Designing a minibinder for a KfrA domain protein

The target is a KfrA N-terminal DNA-binding domain-containing protein from Roseateles.

Target sequence: MKPSKLRQLLAARTPAAPTPPPGPEQNARALIAAIDAGGIPLHPAKVNQIARELGLEVSRDDPVEATIARIRTRLAA

Starting binder sequence: SDPILDDVFADLSERLGAMVFLMPGGRVRIVGGRPPSRAYVRLLRRLVRSEPLSPRIRRILERMVEQLRKRAA

Co-folded model of the target and the binder:
Amino acid sequence: MKPSKLRQLLAARTPAAPTPPPGPEQNARALIAAIDAGGIPLHPAKVNQIARELGLEVSRDDPVEATIARIRTRLAA
Amino acid sequence: SDPILDDVFADLSERLGAMVFLMPGGRVRIVGGRPPSRAYVRLLRRLVRSEPLSPRIRRILERMVEQLRKRAA
């Protein structure tokens, strides 16, 4: 397997300075809309991050689907 | 799941705060987060074009770069 320039770029990446997102509820609604349209979230840790930003207590051991269901419930309340 | 796609999508999440989804039909949808700089989009496009990728992976990444370009405006 050959190392790639993409992997080297990603390994040396500089994260953007901390910036406020547009809003945790807006991000969560966008997540759910993409899932409802048939999207597969390709970075599950991001789902957990969004849940935590909504104030949910989530574990890395939780199935992604369970965390998504909790986000849905939070947004409906 | 392809390790190159996973690495790229993780970088977008950490760098921009964006969420990336693989949609039906192989389309890429980028949701949320901050717009990327034009320099980042140009660098990523160059790296994607120079990388030896399968046709499927190349199509996915090129669609991703185009979606990022639209957001950078």
């Amino acid at each position: 397997m050959k190392p790639s320039k993409l992997r080297q770029l990603l390994a040396a990446r500089t994260p953007a300075a901390p910036t406020p997102p547009p809003g945790p509820e807006q991000n969560a609604r966008a997540l759910i809309a993409a899932i409802d349209a048939g999207g597969i979230p390709l970075h599950p840790a991001k789902v957990n991050q969004i849940a935590r930003e909504l104030g949910l207590e989530v574990s890395r051991d939780d199935p992604v689907e369970a965390t998504i269901a909790r986000i849905r419930t939070r947004l409906a309340a | 799941s392809d390790p190159i796609l996973d690495d790229v999508f993780a970088d977008l999440s950490e760098r921009l705060g964006a969420m990336v989804f693989l949609m039906p039909g192989g389309r890429v949808r980028i949701v949320g987060g901050r717009p990327p700089s034009r320099a980042y989009v140009r660098l990523l496009r160059r790296l994607v074009r120079s990388e030896p990728l399968s046709p499927r992976i190349r199509r996915i990444l090129e669609r991703m770069v185009e979606q990022l370009r639209k957001r950078a405006a």

Every structure and binding effect described here is predicted by computer rather than measured at the bench.

Trial 1 changes the binder's aspartate 7 to glutamate, and affinity is expected to stay about the same. Asp7, in the first helix, forms a salt bridge with the target's Arg7, which the longer glutamate only grazes, so that bridge seems dispensable. The starting sequence remains our working design, the best so far and the basis for each comparison.

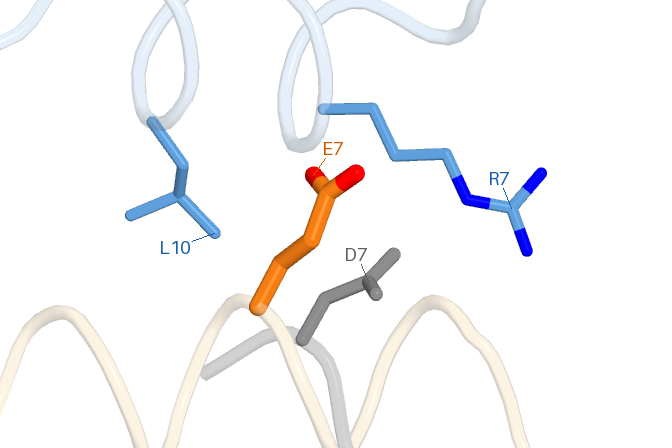
Aspartate 7 to glutamate, with the old side chain in gray, the new one in orange, and target residues Arg7 and Leu10 in blue. The close-ups each come from a single predicted structure, whose polar contacts are dashed; some don't hold up in repeat predictions, and the text doesn't count them.

Trial 2, leucine 22 to tyrosine, is expected to reduce affinity. Leu22, in the binder's first strand, makes a backbone hydrogen bond to target Ile40 and rests against target Leu42. With tyrosine, the binder cannot be placed reliably, perhaps because the larger ring crowds the paired backbones. Leucine stays.

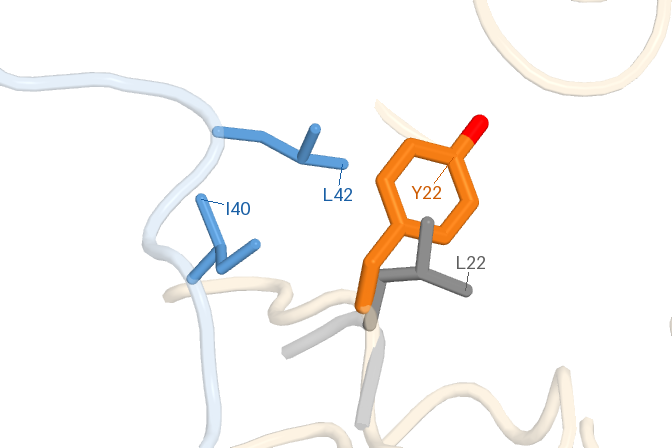
Leucine 22 to tyrosine, beside target Ile40 and Leu42.

In trial 3 we change arginine 29 to methionine, with little expected effect on affinity. This second-strand position goes from brushing target Ala34 and Ala37 to packing against Ala34, while binder Met19 loses contact with target Ile50. Gain and loss may cancel, and the edit is not kept.

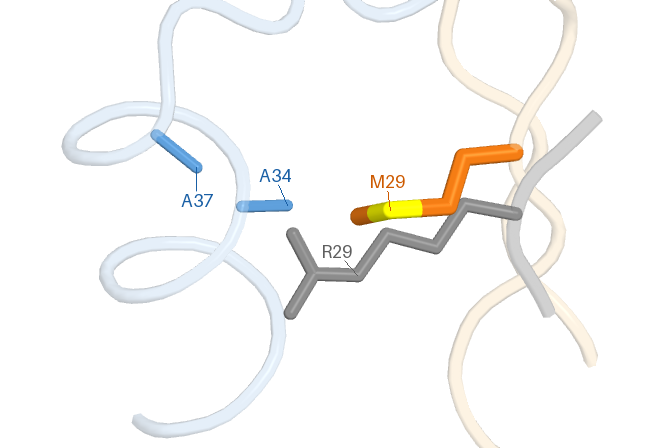
Arginine 29 to methionine, near target Ala34 and Ala37.

Trial 4 combines alanine 10 to leucine, leucine 22 to isoleucine and arginine 29 to phenylalanine. Together they are expected to reduce affinity sharply, and we drop them. Binder Ala10 and Arg29 only skim the target, so suspicion falls on position 22, where isoleucine branches right beside the bonded backbone. No dependable complex emerges to confirm that.

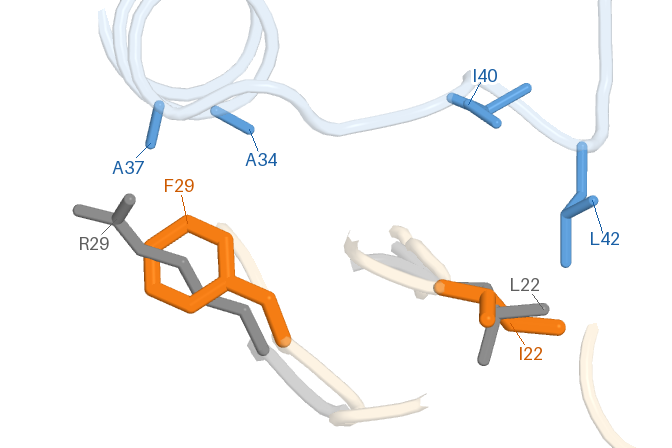
Leucine 22 to isoleucine and arginine 29 to phenylalanine, with target Ala34, Ala37, Ile40 and Leu42.

Trial 5 takes glutamate 14 to tryptophan, which is expected to reduce affinity greatly. Glu14, in the binder's first helix, has no lasting target contact, and the variant's placement is uncertain, so contacts do not explain this. A bulky aromatic may be a poor substitute for an exposed acid. The working design stands.

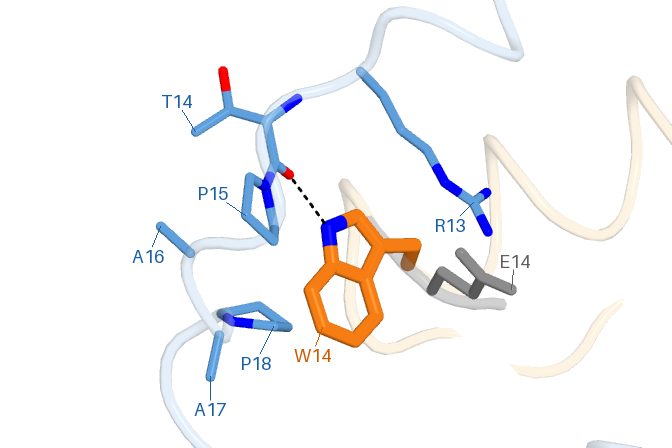
Glutamate 14 to tryptophan, alongside target Arg13 through Pro18.

Trial 6 brings proline 3 to tryptophan, methionine 23 to asparagine and arginine 34 to histidine. A large reduction in affinity is expected, so none is kept. Binder Pro3 has no steady partner, Met23 lies against target Ala37 and Gly39, and binder Arg34 meets target Thr19. The new contacts are unclear, though a short, polar asparagine would plausibly lose methionine's packing.

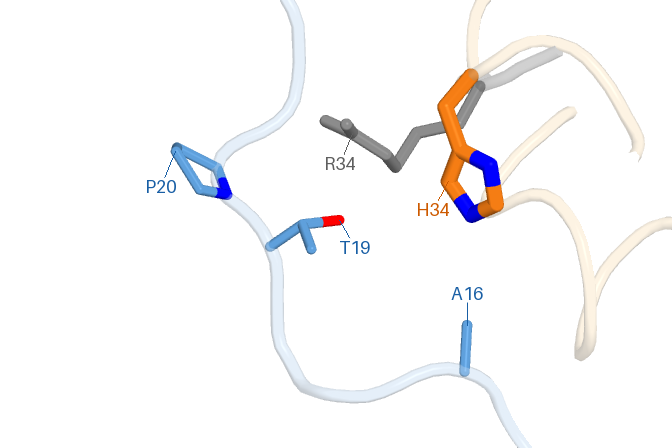
Arginine 34 to histidine, overlaid on the working design's pose near target Ala16, Thr19 and Pro20.

Trial 7 pairs methionine 23 to alanine with leucine 43 to glutamate. This too is expected to reduce affinity greatly, and is set aside. Alanine removes most of the side chain that meets target Ala37 and Gly39, while glutamate puts a charge on the second helix near target Leu9. Either could hurt, and no trustworthy arrangement is found.

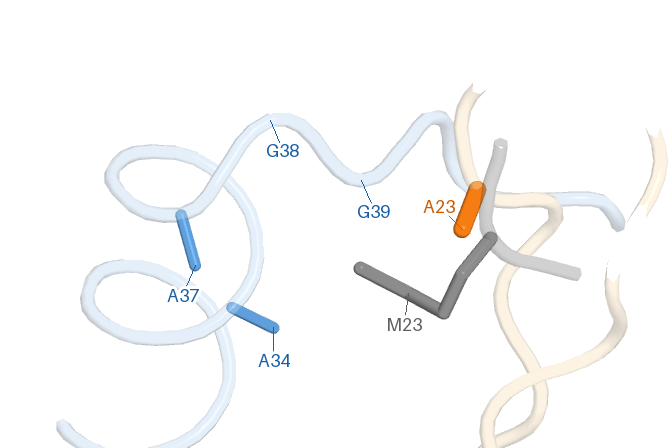
Methionine 23 to alanine, facing target Ala34, Ala37, Gly38 and Gly39.

With trial 8, arginine 15 to glutamine, expected affinity hardly moves. Binder Arg15 leans on target Arg13 and hydrogen bonds to the backbone of Thr14, whereas glutamine just brushes target Pro15 and Ala16. Meanwhile binder Leu43 gains contact with target Leu10, which may compensate. We keep the working design.

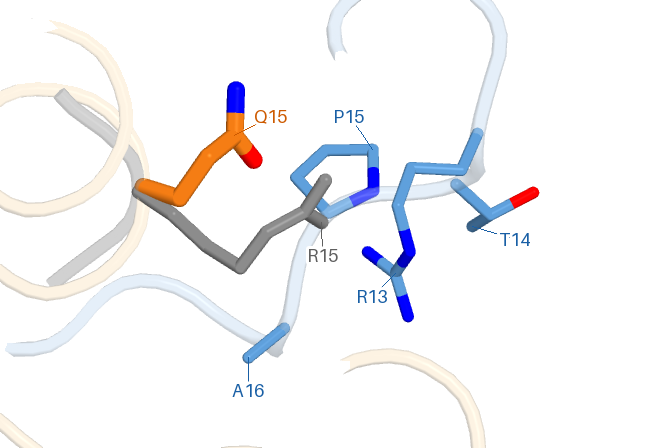
Arginine 15 to glutamine, next to target Arg13 through Ala16.

Trial 9 changes proline 24 to tyrosine and leucine 47 to tryptophan, a pair expected to reduce affinity steeply. The binder's loop residue Pro24 sits on target Gly38, and its Leu47 nestles against target Lys5, Leu6 and Leu9. Large rings may overfill either spot, but their positions cannot be trusted. Neither goes forward.

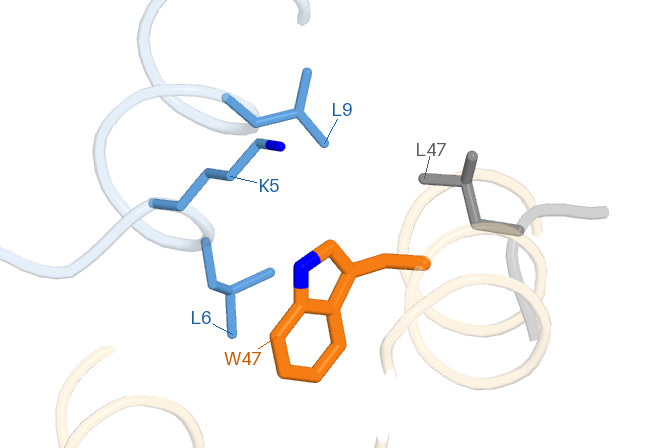
Leucine 47 to tryptophan, by target Lys5, Leu6 and Leu9.

Trial 10 joins arginine 15 to tyrosine, phenylalanine 21 to isoleucine and valine 48 to phenylalanine. The set is expected to reduce affinity and is dropped. Binder Val48 scarcely reaches the target, but Phe21 spreads across target Leu31, Ala34, Gly39, Ile40 and Pro41. Isoleucine probably covers that patch less well, although the variant's contacts are unresolved and no edit is isolated.

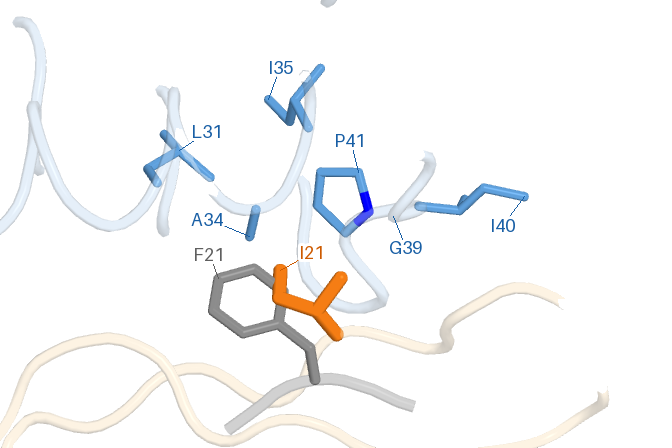
Phenylalanine 21 to isoleucine, among target Leu31, Ala34, Ile35, Gly39, Ile40 and Pro41.

Trial 11 takes glutamate 14 to aspartate, which is expected to enhance affinity. Neither acid holds a steady target contact in this comparison. Elsewhere, binder Glu51 picks up target Lys5 and binder Arg15 lets go of target Arg13, which offers no clear explanation. This variant becomes the working design.

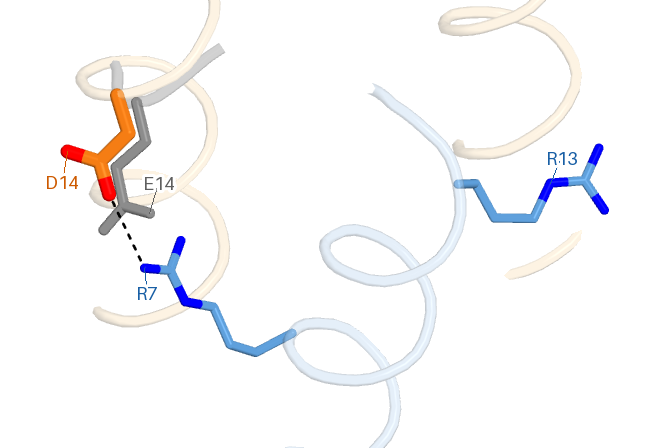
Glutamate 14 to aspartate, with target Arg7 and Arg13.

Trial 12 tries serine 13 to glutamate, aspartate 14 to tryptophan and proline 24 to threonine. We expect much reduced affinity and keep none of them. In the working design, Ser13 hydrogen bonds to target Lys46 and binder Pro24 touches target Gly38. The variant has no clear placement, but tryptophan 14 fares badly alone and could be enough to explain this.

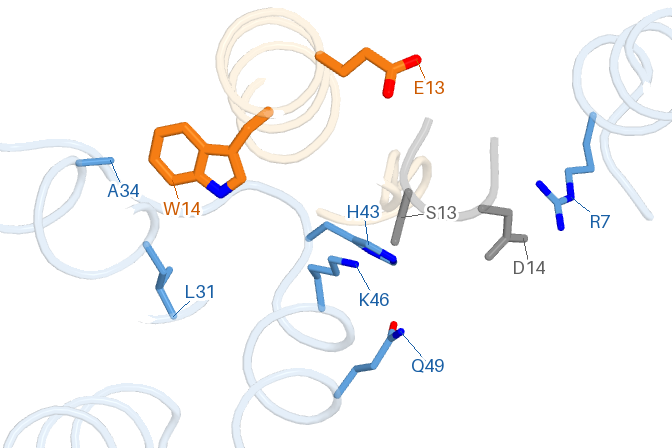
Aspartate 14 to tryptophan and serine 13 to glutamate, overlaid on the working design's pose, with target residues including Arg7, His43 and Lys46.

Trial 13 changes methionine 23 to arginine, arginine 34 to methionine and tyrosine 40 to leucine. These are expected to reduce affinity severely and are discarded. Binder Tyr40 only grazes target Leu10. The likelier costs are a charge beside target Ala37 and the loss of binder Arg34's hydrogen bond to the target's Thr19 backbone, though the new geometry is uncertain.

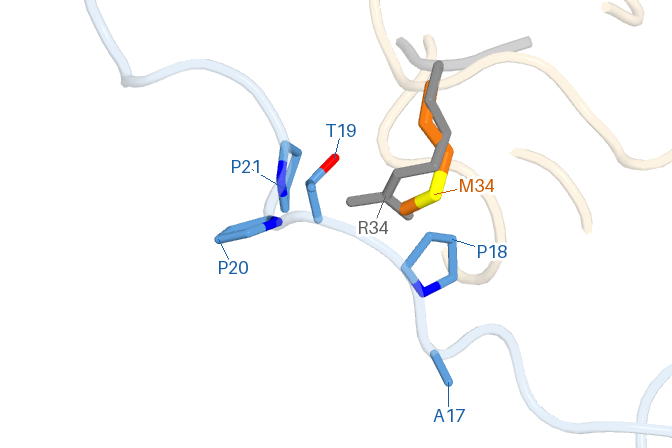
Arginine 34 to methionine, along target Ala17 through Pro21.

Trial 14 pairs isoleucine 4 to phenylalanine with arginine 15 to alanine, and is expected to enhance affinity. Neither new residue touches the target steadily. Binder Ile4's faint contacts disappear, as do Arg15's hydrogen bonds to the backbone of target Leu10 and Thr14, while binder Leu43 gains packing against target Leu9. The contacts leave the improvement largely unexplained. Both edits enter the working design.

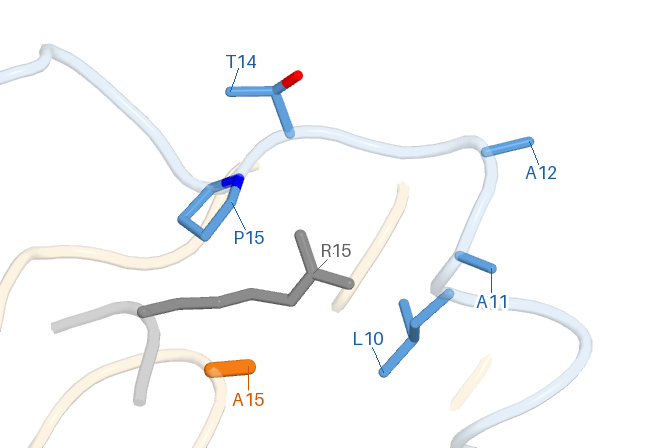
Arginine 15 to alanine, near target Leu10, Ala11, Ala12, Thr14 and Pro15.

Trial 15 combines leucine 16 to phenylalanine with methionine 23 to isoleucine. Expected affinity is greatly reduced, so both are dropped. Binder Leu16 has no regular target partner, and isoleucine may lack methionine's reach toward target Ala37 and Gly39. The variant's fit is too uncertain to check.

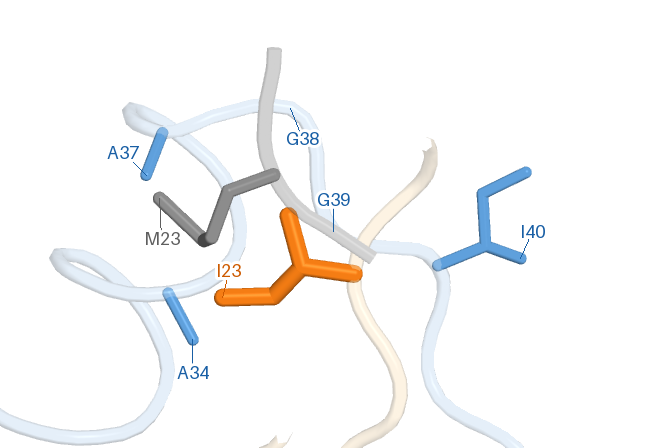
Methionine 23 to isoleucine, opposite target Ala34 and Ala37 through Ile40.

Trial 16 is methionine 23 to leucine alone, and it is expected to reduce affinity sharply. Leucine is also hydrophobic, yet the packing against target Ala37 and Gly39 gives way to an ill-defined complex. That suggests this surface needs a slender, flexible, unbranched chain. Methionine stays.

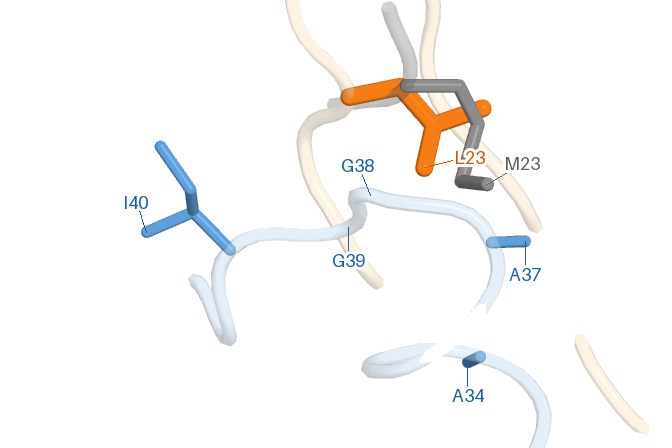
Methionine 23 to leucine, with target Ala34 and Ala37 through Ile40.

Trial 17 brings phenylalanine 9 to leucine, alanine 15 to arginine and proline 52 to arginine. Together they are expected to enhance affinity. Binder Leu9 keeps phenylalanine's contacts with target Leu42 and His43, and position 52 still has no steady partner. The restored Arg15 lies against target Leu10 and hydrogen bonds to its backbone and to target Thr14, while binder Asp11 gains a salt bridge with target Arg7. These polar links may help, but no single edit can take the credit. All three join the working design.

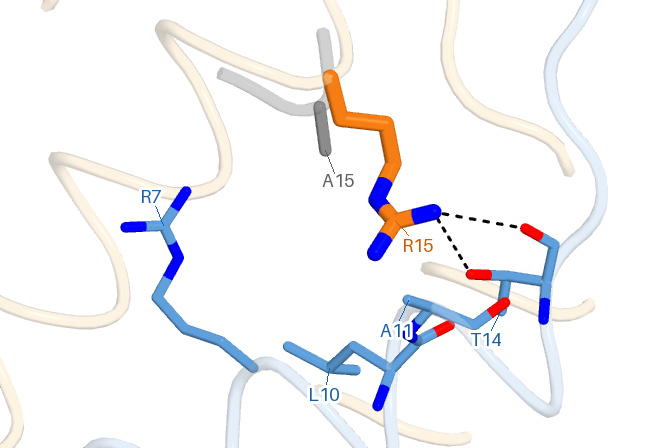
Alanine 15 to arginine, beside target Arg7, Leu10, Ala11 and Thr14.

Trial 18, alanine 18 to aspartate, is expected to reduce affinity. Either residue in this binder loop only just reaches target Lys46, so the acid earns no salt bridge, and binder Arg15 loses its packing against target Leu10. The cost may be indirect. We keep alanine.

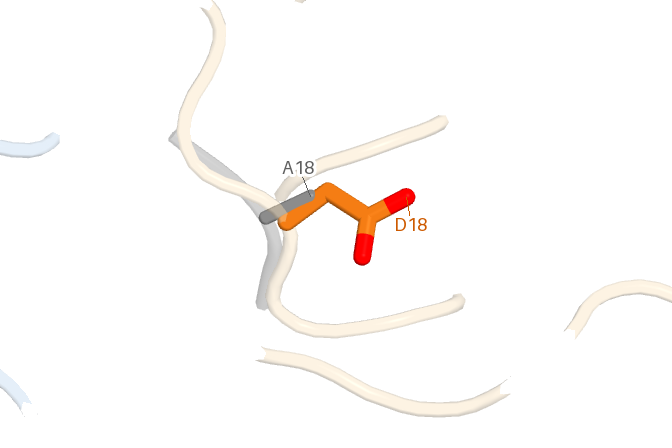
Alanine 18 to aspartate, with no target residue near enough to draw.

Trial 19 changes arginine 15 to glutamate, leucine 43 to alanine and leucine 47 to isoleucine. A large reduction in affinity is expected, and none is retained. Binder Leu43 covers target Leu10 and Arg13, and binder Leu47 covers target Leu6 and Leu9. Trimming and reshaping that face while reversing the charge at position 15 may loosen several contacts, though no reliable structure shows which.

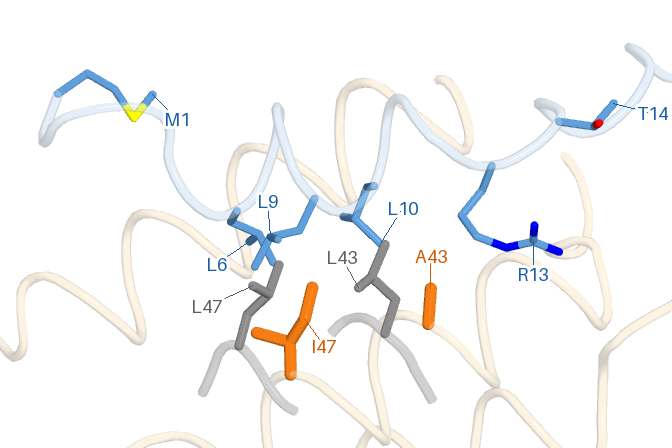
Leucine 47 to isoleucine and leucine 43 to alanine, with target residues including Leu6, Leu9, Leu10 and Arg13.

The best design overall is therefore the one from trial 17, whose edits are expected to enhance affinity greatly over the start. It differs by Phe4, Leu9, Asp14 and Arg52.

Final binder sequence: SDPFLDDVLADLSDRLGAMVFLMPGGRVRIVGGRPPSRAYVRLLRRLVRSERLSPRIRRILERMVEQLRKRAA

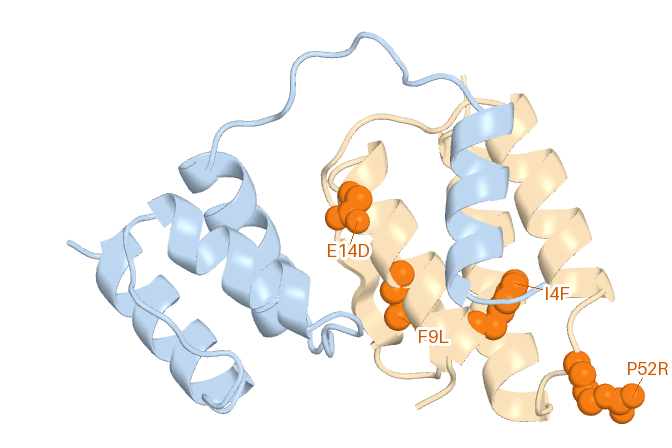
The whole final complex, with the target in pale blue, the binder in pale orange, and side chains that differ from the start as orange spheres.

So what does this target want? The predictions favor a binder strand whose Val20 and Leu22 pair backbones with target Leu42 and Ile40. Along that strand they favor nonpolar side chains: Met19 against target Leu31 and Ile50, probably a broad ring at 21, leucine at 22, and especially methionine at 23. On the binder's second helix, they favor keeping Leu43 and Leu47 against the target's Leu6, Leu9 and Leu10.

On the first helix, the favored design sets Phe4 against target Leu6, and its own Leu9 against target Leu42 and His43. Its acids Asp11 and Asp14 both form salt bridges with target Arg7 in the final model. Binder Arg15 adds hydrogen bonds, though it appears replaceable. The predictions argue against tryptophan at binder position 14, aspartate at 18, tyrosine at 22, and even so mild a substitute as leucine at 23.